Biochemist: What are the two sequences?

Structural biologist: The target, a DsrE family protein from Alphaproteobacteria, is MDVMVHISSADGAAVAGPLMRALTRAGGAWGCFVTNDGVRLLDDDGIIEAMSGAARAVVCERSWEKTGRAVADCPIEKGSQTINSAMMAEARRLVSL

The starting nanobody, numbered sequentially rather than by an antibody scheme, is QVQLQESGGGLVQAGGSLRLSCAASRSNGFPLYANWYRQPPGMQRELVATIYINGYPDYADSVKGRFTISRDRARNTVYLQMNSLKPEDTGVYYCNAKIYFEGSPGGGEYWGQGTQVTVSS

Here is the predicted structure of the unmutated complex.
């Protein structure tokens, strides 16, 4: 994995979509892990569409549960901090939003 | 109005295979994610498989290794390949998807009418 995008707050909402689209255009493998207040980005269909180019896209399952949304409503894989740690270890570059 | 249409159900002997299809009525929609559910006779509807926005699949334990969910973006169609079918796989299979339309506010969640799968022993 070339780039991992770690999303832990809603503050990066304006940048997240454009960044993901740029990573997809660049052609390298990229992934993302969404946790804490970052789950609010999963309310934005445009950002979700931008995740279509990810080799792996994972949301912290505890953070998803706190939203109160159904399991079947989740547009990306649910996972734990174990997956977060594995993705961070594999990535050549980490970007935090 | 978008409608999802399932096809490919039928009667099959145990050990056989079926491939279900789920097509959207509009080709300009972008499926954000899709699910297959089934409703066995006399039971509640249960989730069988999911395909996420990036094409990553997930399965119920009862079908893992036997069923494969996939998507053909060019045909705007989601498939469920069902191998090694068992009588307990009998039920009505429904597709469900959230679809994004460029230029429209938000996306919508849609359900198909269902397709019957009957597995005889």
């Amino acid at each position: 994995m070339d780039v991992m995008v770690h999303i832990s707050s809603a503050d990066g909402a304006a940048v997240a979509g454009p960044l993901m689209r740029a990573l997809t255009r660049a052609g390298g493998a990229w992934g993302c892990f969404v946790t804490n207040d970052g789950v609010r980005l999963l309310d934005d269909d445009g950002i979700i569409e931008a995740m279509s180019g990810a080799a792996r896209a994972v949301v912290c399952e505890r953070s998803w549960e706190k939203t109160g949304r159904a399991v079947a409503d989740c547009p990306i894989e649910k996972g734990s901090q174990t997956i977060n740690s594995a993705m961070m270890a594999e990535a050549r570059r980490l970007v935090s939003l | 109005q978008v409608q999802l249409q399932e096809s490919g159900g039928g009667l099959v002997q145990a050990g056989g295979s079926l491939r279900l299809s789920c097509a959207a009525s509009r080709s300009n929609g972008f499926p954000l994610y899709a699910n297959w559910y089934r409703q066995p006779p006399g039971m509640q509807r249960e989730l069988v498989a999911t395909i996420y926005i990036n094409g990553y699949p997930d399965y119920a334990d009862s079908v893992k290794g036997r069923f494969t969910i996939s998507r053909d973006r060019a045909r705007n169609t989601v498939y469920l390949q069902m191998n090694s079918l068992k009588p307990e796989d009998t039920g009505v299979y429904y597709c469900n998807a959230k679809i994004y339309f460029e230029g429209s506010p938000g996306g919508g969640e849609y359900w198909g009418q269902g397709t019957q799968v009957t597995v005889s022993s």

All structures and binding outcomes here are computed, not measured.

Biochemist: Where does the nanobody sit?

Structural biologist: Its CDR1 and CDR3 meet an acidic helix carrying the target's Asp45 and Glu49. CDR2 lies between that helix's end, near Ser52, and the target's Pro75–Glu77 stretch.

Biochemist: The first round makes Leu32→Ile, Tyr52→Arg, Ile53→Phe and Tyr100→Leu in the binder. What do the originals touch?

Structural biologist: Leu32, in CDR1, meets the target's Asp45, Ile48 and Glu49. In CDR2, Tyr52 covers Pro75–Glu77, and Ile53 nestles against Ile48, Glu49, Met51 and Ser52. Tyr100, in CDR3, rests on Asp45. Predicted affinity decreases sharply. No reliable complex emerges, and no single mutation can be blamed.

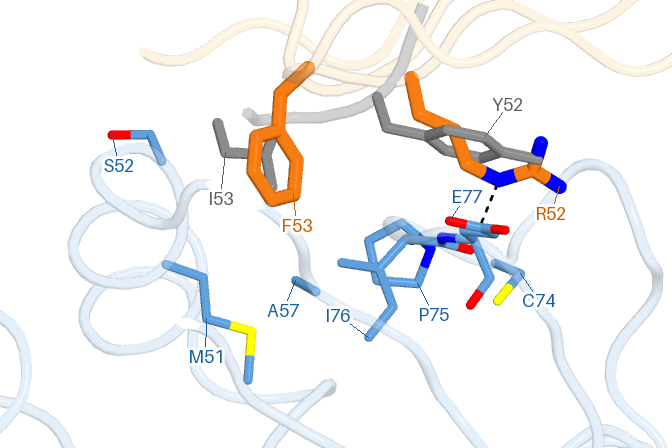
Ile53→Phe and Tyr52→Arg near Met51, Ser52 and Pro75, with old side chains gray, new ones orange and target residues blue. Dashes in these pictures mark polar contacts in a single prediction; the discussion ignores those that don't recur across predictions.

Biochemist: And Tyr100→Asp alone, against the target's Asp45?

Structural biologist: It is predicted to be neutral, so the start remains the running best. Aspartate lands near the target's like-charged Glu49 without evident cost, suggesting that the ring contributes little.

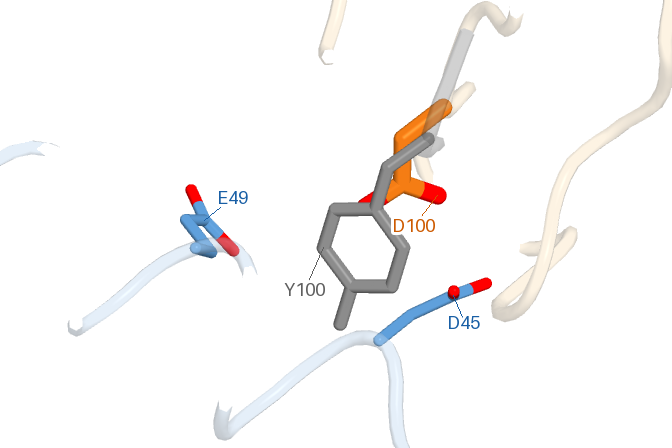
Tyr100→Asp with the target's Asp45 and Glu49.

Biochemist: What about Asn35→Asp in CDR1?

Structural biologist: Asn35 only grazes the target's Ala72. The mutant underperforms in silico. Aspartate makes no lasting contact, and the binder's Tyr33 loses its hydrogen bond to the target's Asp73 backbone. A negative charge may be unwelcome near that acidic residue.

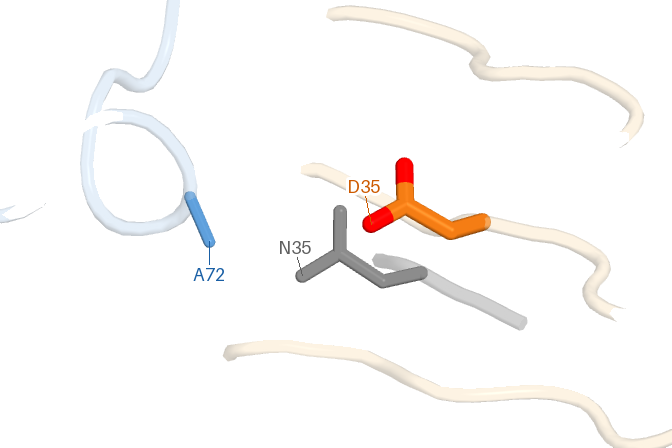
Asn35→Asp with the target's Ala72.

Biochemist: Suppose we combine Leu32→Ile, Tyr33→His, Tyr52→Leu and Ile53→Met.

Structural biologist: Besides those helix and Pro75–Glu77 contacts, this involves Tyr33, which lies along the target's Asp73–Pro75. The design ranks far worse. Its placement is too uncertain to reveal which substitution matters.

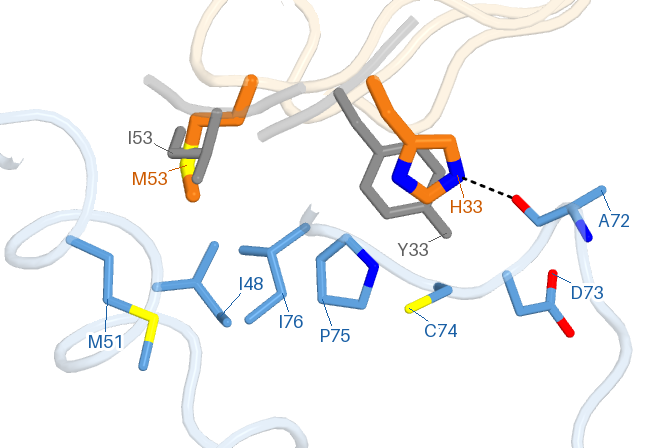
Ile53→Met and Tyr33→His near the target's Ile48, Met51, Asp73 and Pro75.

Biochemist: How does Ile53→Tyr fare by itself?

Structural biologist: Ile53 sits against the target helix while its backbone hydrogen-bonds to that of Pro75. The change is predicted to be strongly deleterious. No convincing binding mode remains, probably because the ring is too bulky for this niche.

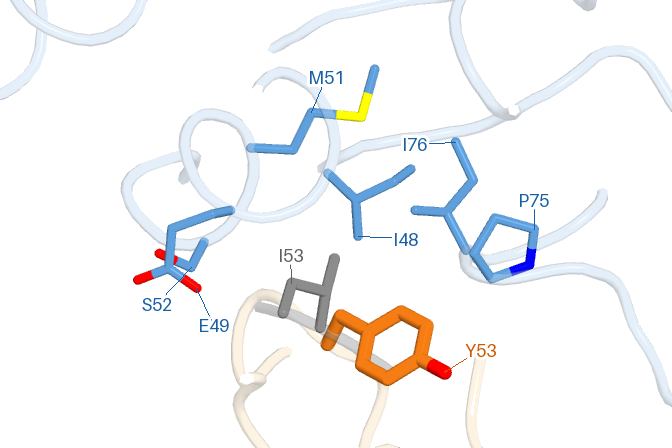
Ile53→Tyr amid the target's Ile48, Met51, Ser52 and Pro75.

Biochemist: And Ile53→Val in the same niche?

Structural biologist: The modelled interaction gets much stronger, making this the running best. Valine gives up the target's Glu49 but keeps Ile48, Met51, Ser52 and the Pro75 backbone bond. The binder's Asn35 now hydrogen-bonds to the Ala72 backbone, and Tyr33 bonds to Asp73 itself instead of its backbone. One carbon fewer plausibly lets the loops seat better.

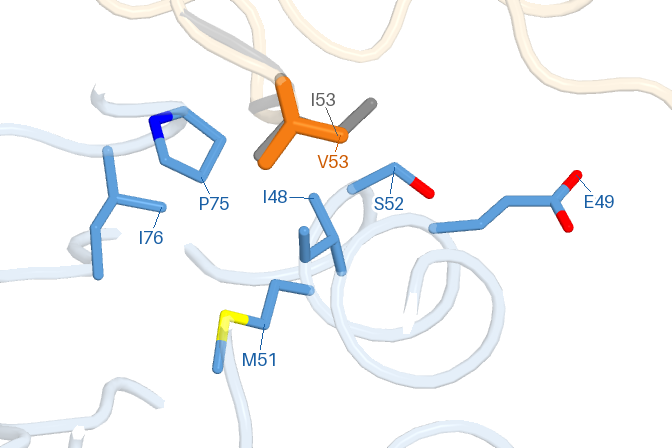
Ile53→Val amid the target's Ile48, Met51, Ser52 and Pro75.

Biochemist: With Val53 carried forward, what does Tyr52→Thr do?

Structural biologist: Tyr52 spans the target's Pro75, Ile76 and Glu77. The ranking hardly moves, so tyrosine stays. Threonine still reaches Pro75 and Ile76, which suggests the ring is dispensable.

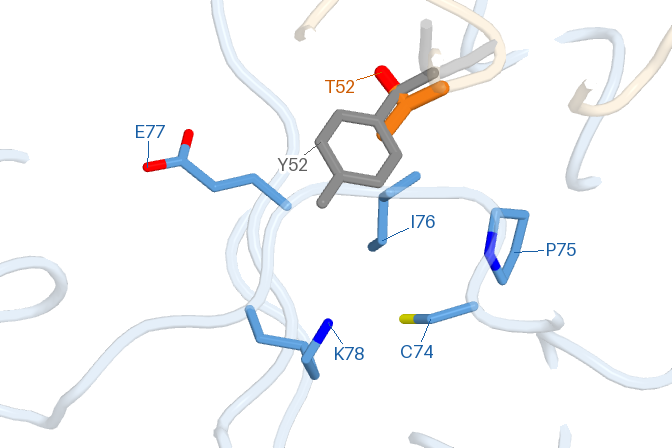
Tyr52→Thr beside the target's Pro75, Ile76 and Glu77.

Biochemist: What of Asn28→Asp in CDR1?

Structural biologist: Asn28 has no persistent partner on the target. Predicted affinity is essentially unchanged, and the mutation is not kept. Aspartate also stays clear of the target, presumably explaining the indifference.

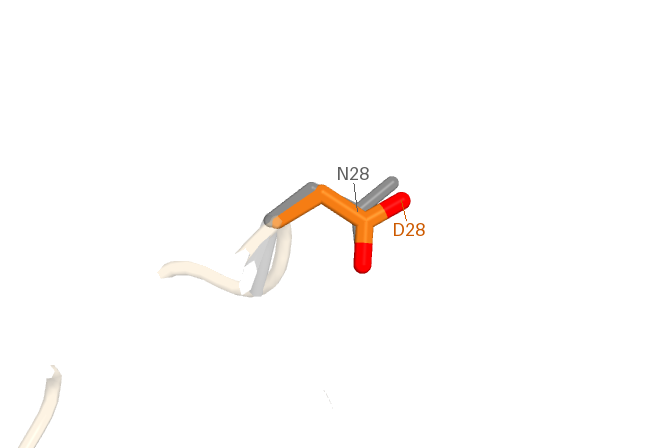
Asn28→Asp, with no target residue close enough to draw.

Biochemist: Now take Leu32→Ile, Tyr52→Ile, Asn54→Leu and Tyr100→Gly together.

Structural biologist: Asn54, in CDR2, touches the target's Ser52 and hydrogen-bonds to its Ala54 backbone. Leu32 and Tyr52 sit as before, and Tyr100 now covers Asp45, Gly46 and Glu49. The combination underperforms badly in silico, with no dependable pose. Leucine cannot make asparagine's side-chain hydrogen bonds, but that is only one possible cause.

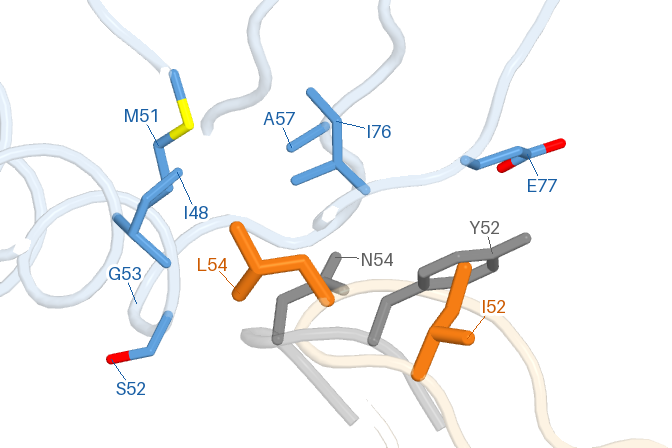
Asn54→Leu and Tyr52→Ile near the target's Ser52, Ala57 and Ile76.

Biochemist: What happens with just Asn54→Gly?

Structural biologist: This tests the side chain holding the target's Ser52 and Ala54. Predicted affinity drops steeply. Glycine merely brushes Met51, Ala54 and Ala55, and the hydrogen bond disappears, so asparagine probably anchors this loop.

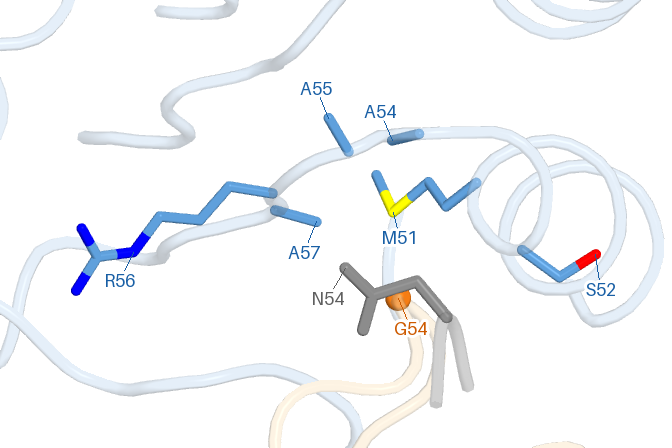
Asn54→Gly beside the target's Met51, Ser52, Ala54 and Ala55.

Biochemist: How about Tyr56→Ser, Lys98→Ala, Tyr100→Arg and Glu109→Phe?

Structural biologist: Tyr56, in CDR2, leans on the target's Arg56 and Glu77. In CDR3, Lys98 forms a salt bridge with Asp45, Tyr100 covers the helix, and Glu109 sits near the like-charged Asp73. The modelled interaction gets weaker. Arg100 pairs with the target's Glu49 and Phe109 meets Ala72 and Asp73, but the Asp45 bridge vanishes and Ser56 scarcely reaches Glu77. The losses may outweigh the gains.

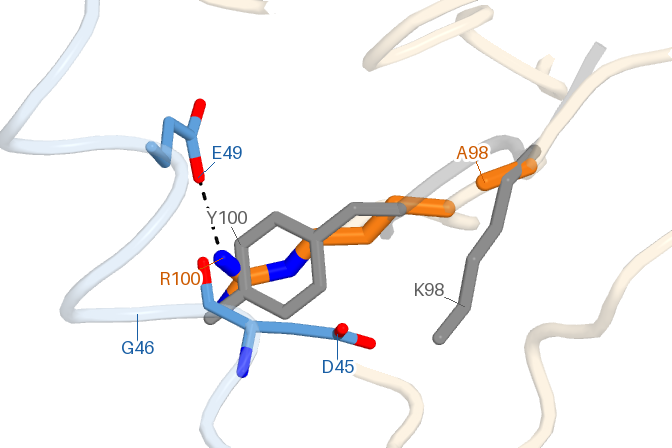
Tyr100→Arg and Lys98→Ala facing the target's Asp45, Gly46 and Glu49.

Biochemist: And Tyr56→Phe alone?

Structural biologist: That takes the hydroxyl off the ring beside the target's Arg56 and Glu77. It ranks worse. Phenylalanine retains only Glu77, and the binder's Phe30 leaves the helix. The hydroxyl may suit these charged neighbours, but the contacts don't settle it, since the Arg56 contact also disappears in neutral rounds.

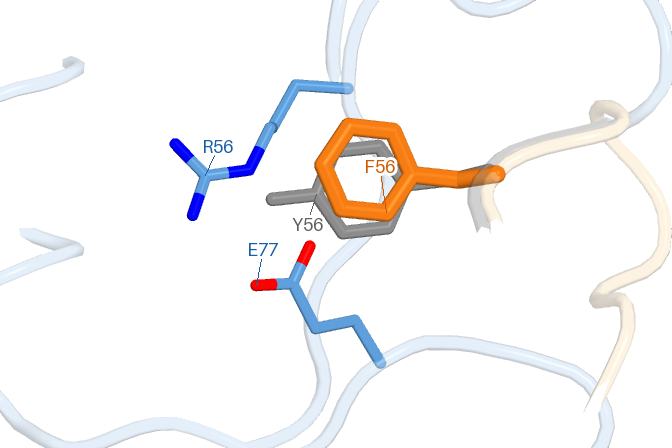
Tyr56→Phe with the target's Arg56 and Glu77.

Biochemist: Consider Tyr33→Asn, Tyr52→Lys, Asn54→Lys and Tyr100→Phe.

Structural biologist: The originals hold the target's Asp73 and Pro75, its Pro75–Glu77 stretch, Ser52 and Ala54, and the acidic helix, respectively. The set is predicted to be highly deleterious. Asn33 and Lys54 find new backbone hydrogen bonds, yet the binder's Leu32 slips off Ile48 and Glu49, and Asn35 releases Ala72. Extra bonds apparently cannot rescue a disturbed fit.

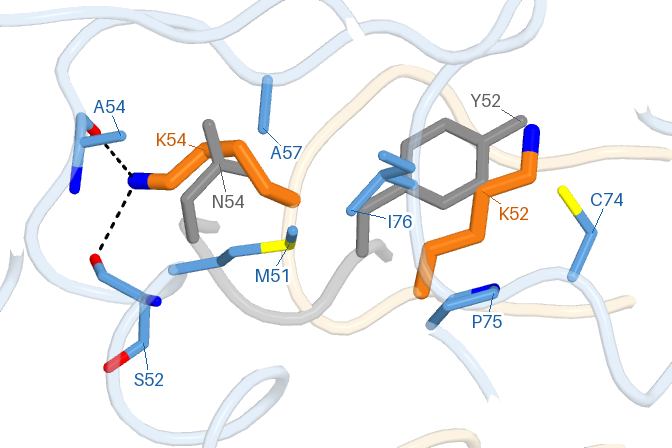
Asn54→Lys and Tyr52→Lys near the target's Ser52, Ala54 and Pro75.

Biochemist: What does Tyr33→Phe do?

Structural biologist: Tyr33 rests on the target's Asp73 and Pro75 and hydrogen-bonds to Asp73. Predicted affinity decreases. Phenylalanine preserves the packing but not the bond, so the hydroxyl seems useful here.

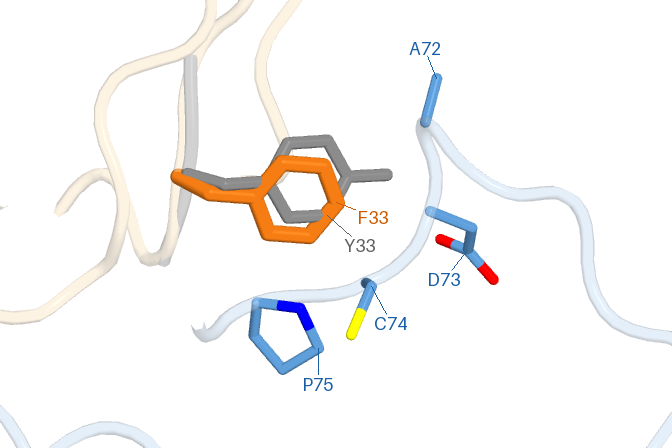
Tyr33→Phe against the target's Asp73 and Pro75.

Biochemist: And Asn54→Val?

Structural biologist: Again this replaces the partner of the target's Ser52 and Ala54, and the modelled interaction gets far weaker. Valine touches only Ala57, while the binder's Val53 loses Met51. As with glycine, the missing polar side chain is the likely cause.

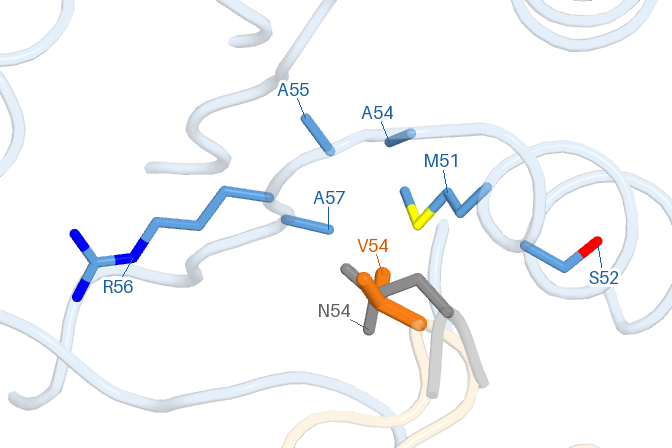
Asn54→Val near the target's Ser52, Ala54 and Ala57.

Biochemist: What about Asn28→Asp, Tyr52→Thr, Lys98→Arg and Tyr100→Lys together?

Structural biologist: Asn28 is free, Tyr52 covers the target's Pro75–Glu77, Lys98 pairs with Asp45, and Tyr100 lies on the helix. This outperforms the running best in silico and replaces it. Arg98 both bridges to and packs against Asp45, Lys100 bridges to Glu49, and Thr52 holds Pro75 and Ile76. The binder's framework joins in, Leu47 meeting the target's Ala72 and Arg73 bonding to Ser52, although Tyr33 loses its hydrogen bond. Since the first two mutations are individually neutral, charge matching by the other two plausibly explains the gain, but neither is tested alone.

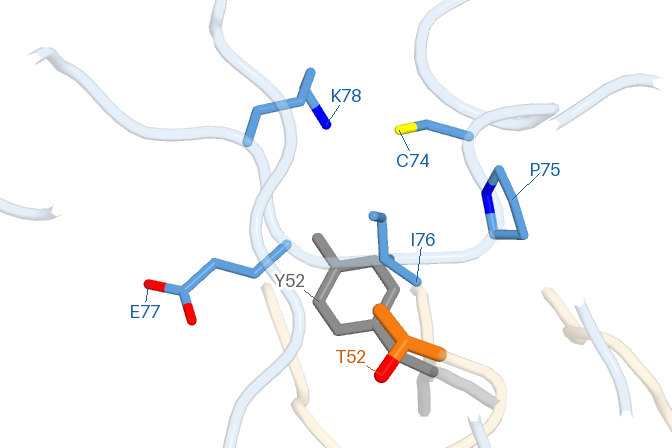
Tyr52→Thr beside the target's Pro75, Ile76 and Glu77.

Biochemist: From there, what do Leu32→Arg, Thr52→Pro, Gly107→Asp and Glu109→Tyr give?

Structural biologist: Leu32 lies on the target helix, Thr52 on Pro75 and Ile76, and Glu109 near Asp73, while CDR3's Gly107 hydrogen-bonds through its backbone to Asp45. The design ranks much worse, with no trustworthy complex. Proline could distort CDR2, or Asp107 could repel Asp45, but the causes cannot be separated.

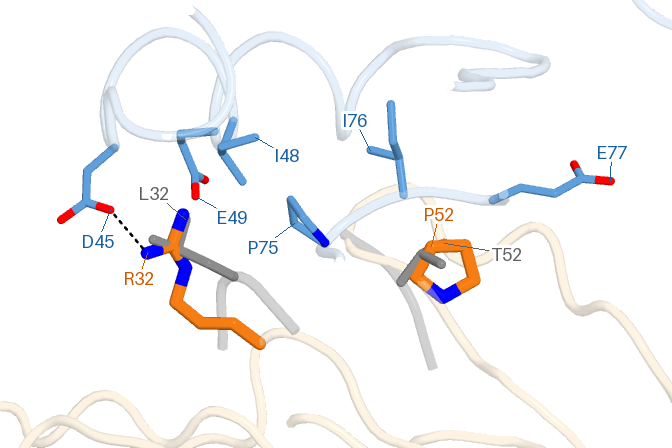
Leu32→Arg and Thr52→Pro near the target's Asp45, Ile48, Pro75 and Ile76.

Biochemist: Which design is best overall?

Structural biologist: The one carrying Asn28→Asp, Tyr52→Thr, Ile53→Val, Lys98→Arg and Tyr100→Lys. It ranks far better than the start, with a confidently predicted interface.

Its sequence is QVQLQESGGGLVQAGGSLRLSCAASRSDGFPLYANWYRQPPGMQRELVATITVNGYPDYADSVKGRFTISRDRARNTVYLQMNSLKPEDTGVYYCNARIKFEGSPGGGEYWGQGTQVTVSS

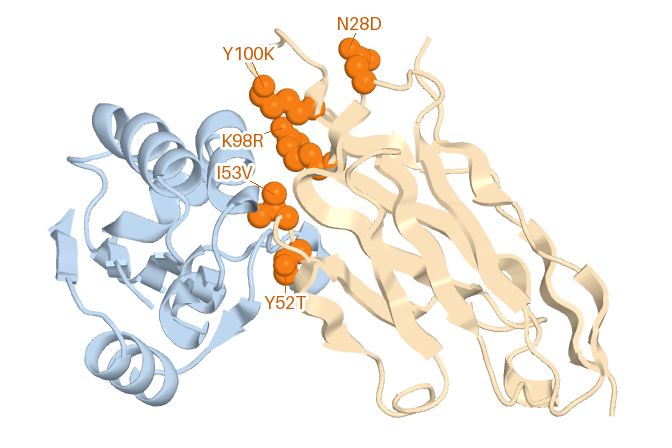
The final complex, target pale blue and binder pale orange, with side chains that differ from the start as orange spheres.

Biochemist: So what does this target want from a binder?

Structural biologist: The predictions favor a compact hydrophobic valine at binder position 53, against the target's Ile48 and Met51, and asparagine at 54 to hydrogen-bond to the Ala54 backbone. They prefer tyrosine to phenylalanine at 33 and 56, and asparagine to aspartate at 35. Positive side chains at 98 and 100, facing the target's Asp45 and Glu49, look favorable, though that evidence comes from combined mutations. Position 52 accepts tyrosine or threonine, and 28 asparagine or aspartate.

They argue against a bulky ring at 53, and against glycine or a hydrophobic residue at 54. The binder's Leu32 and Gly107 are prudent to keep, since both contact the acidic helix, although neither is changed in isolation.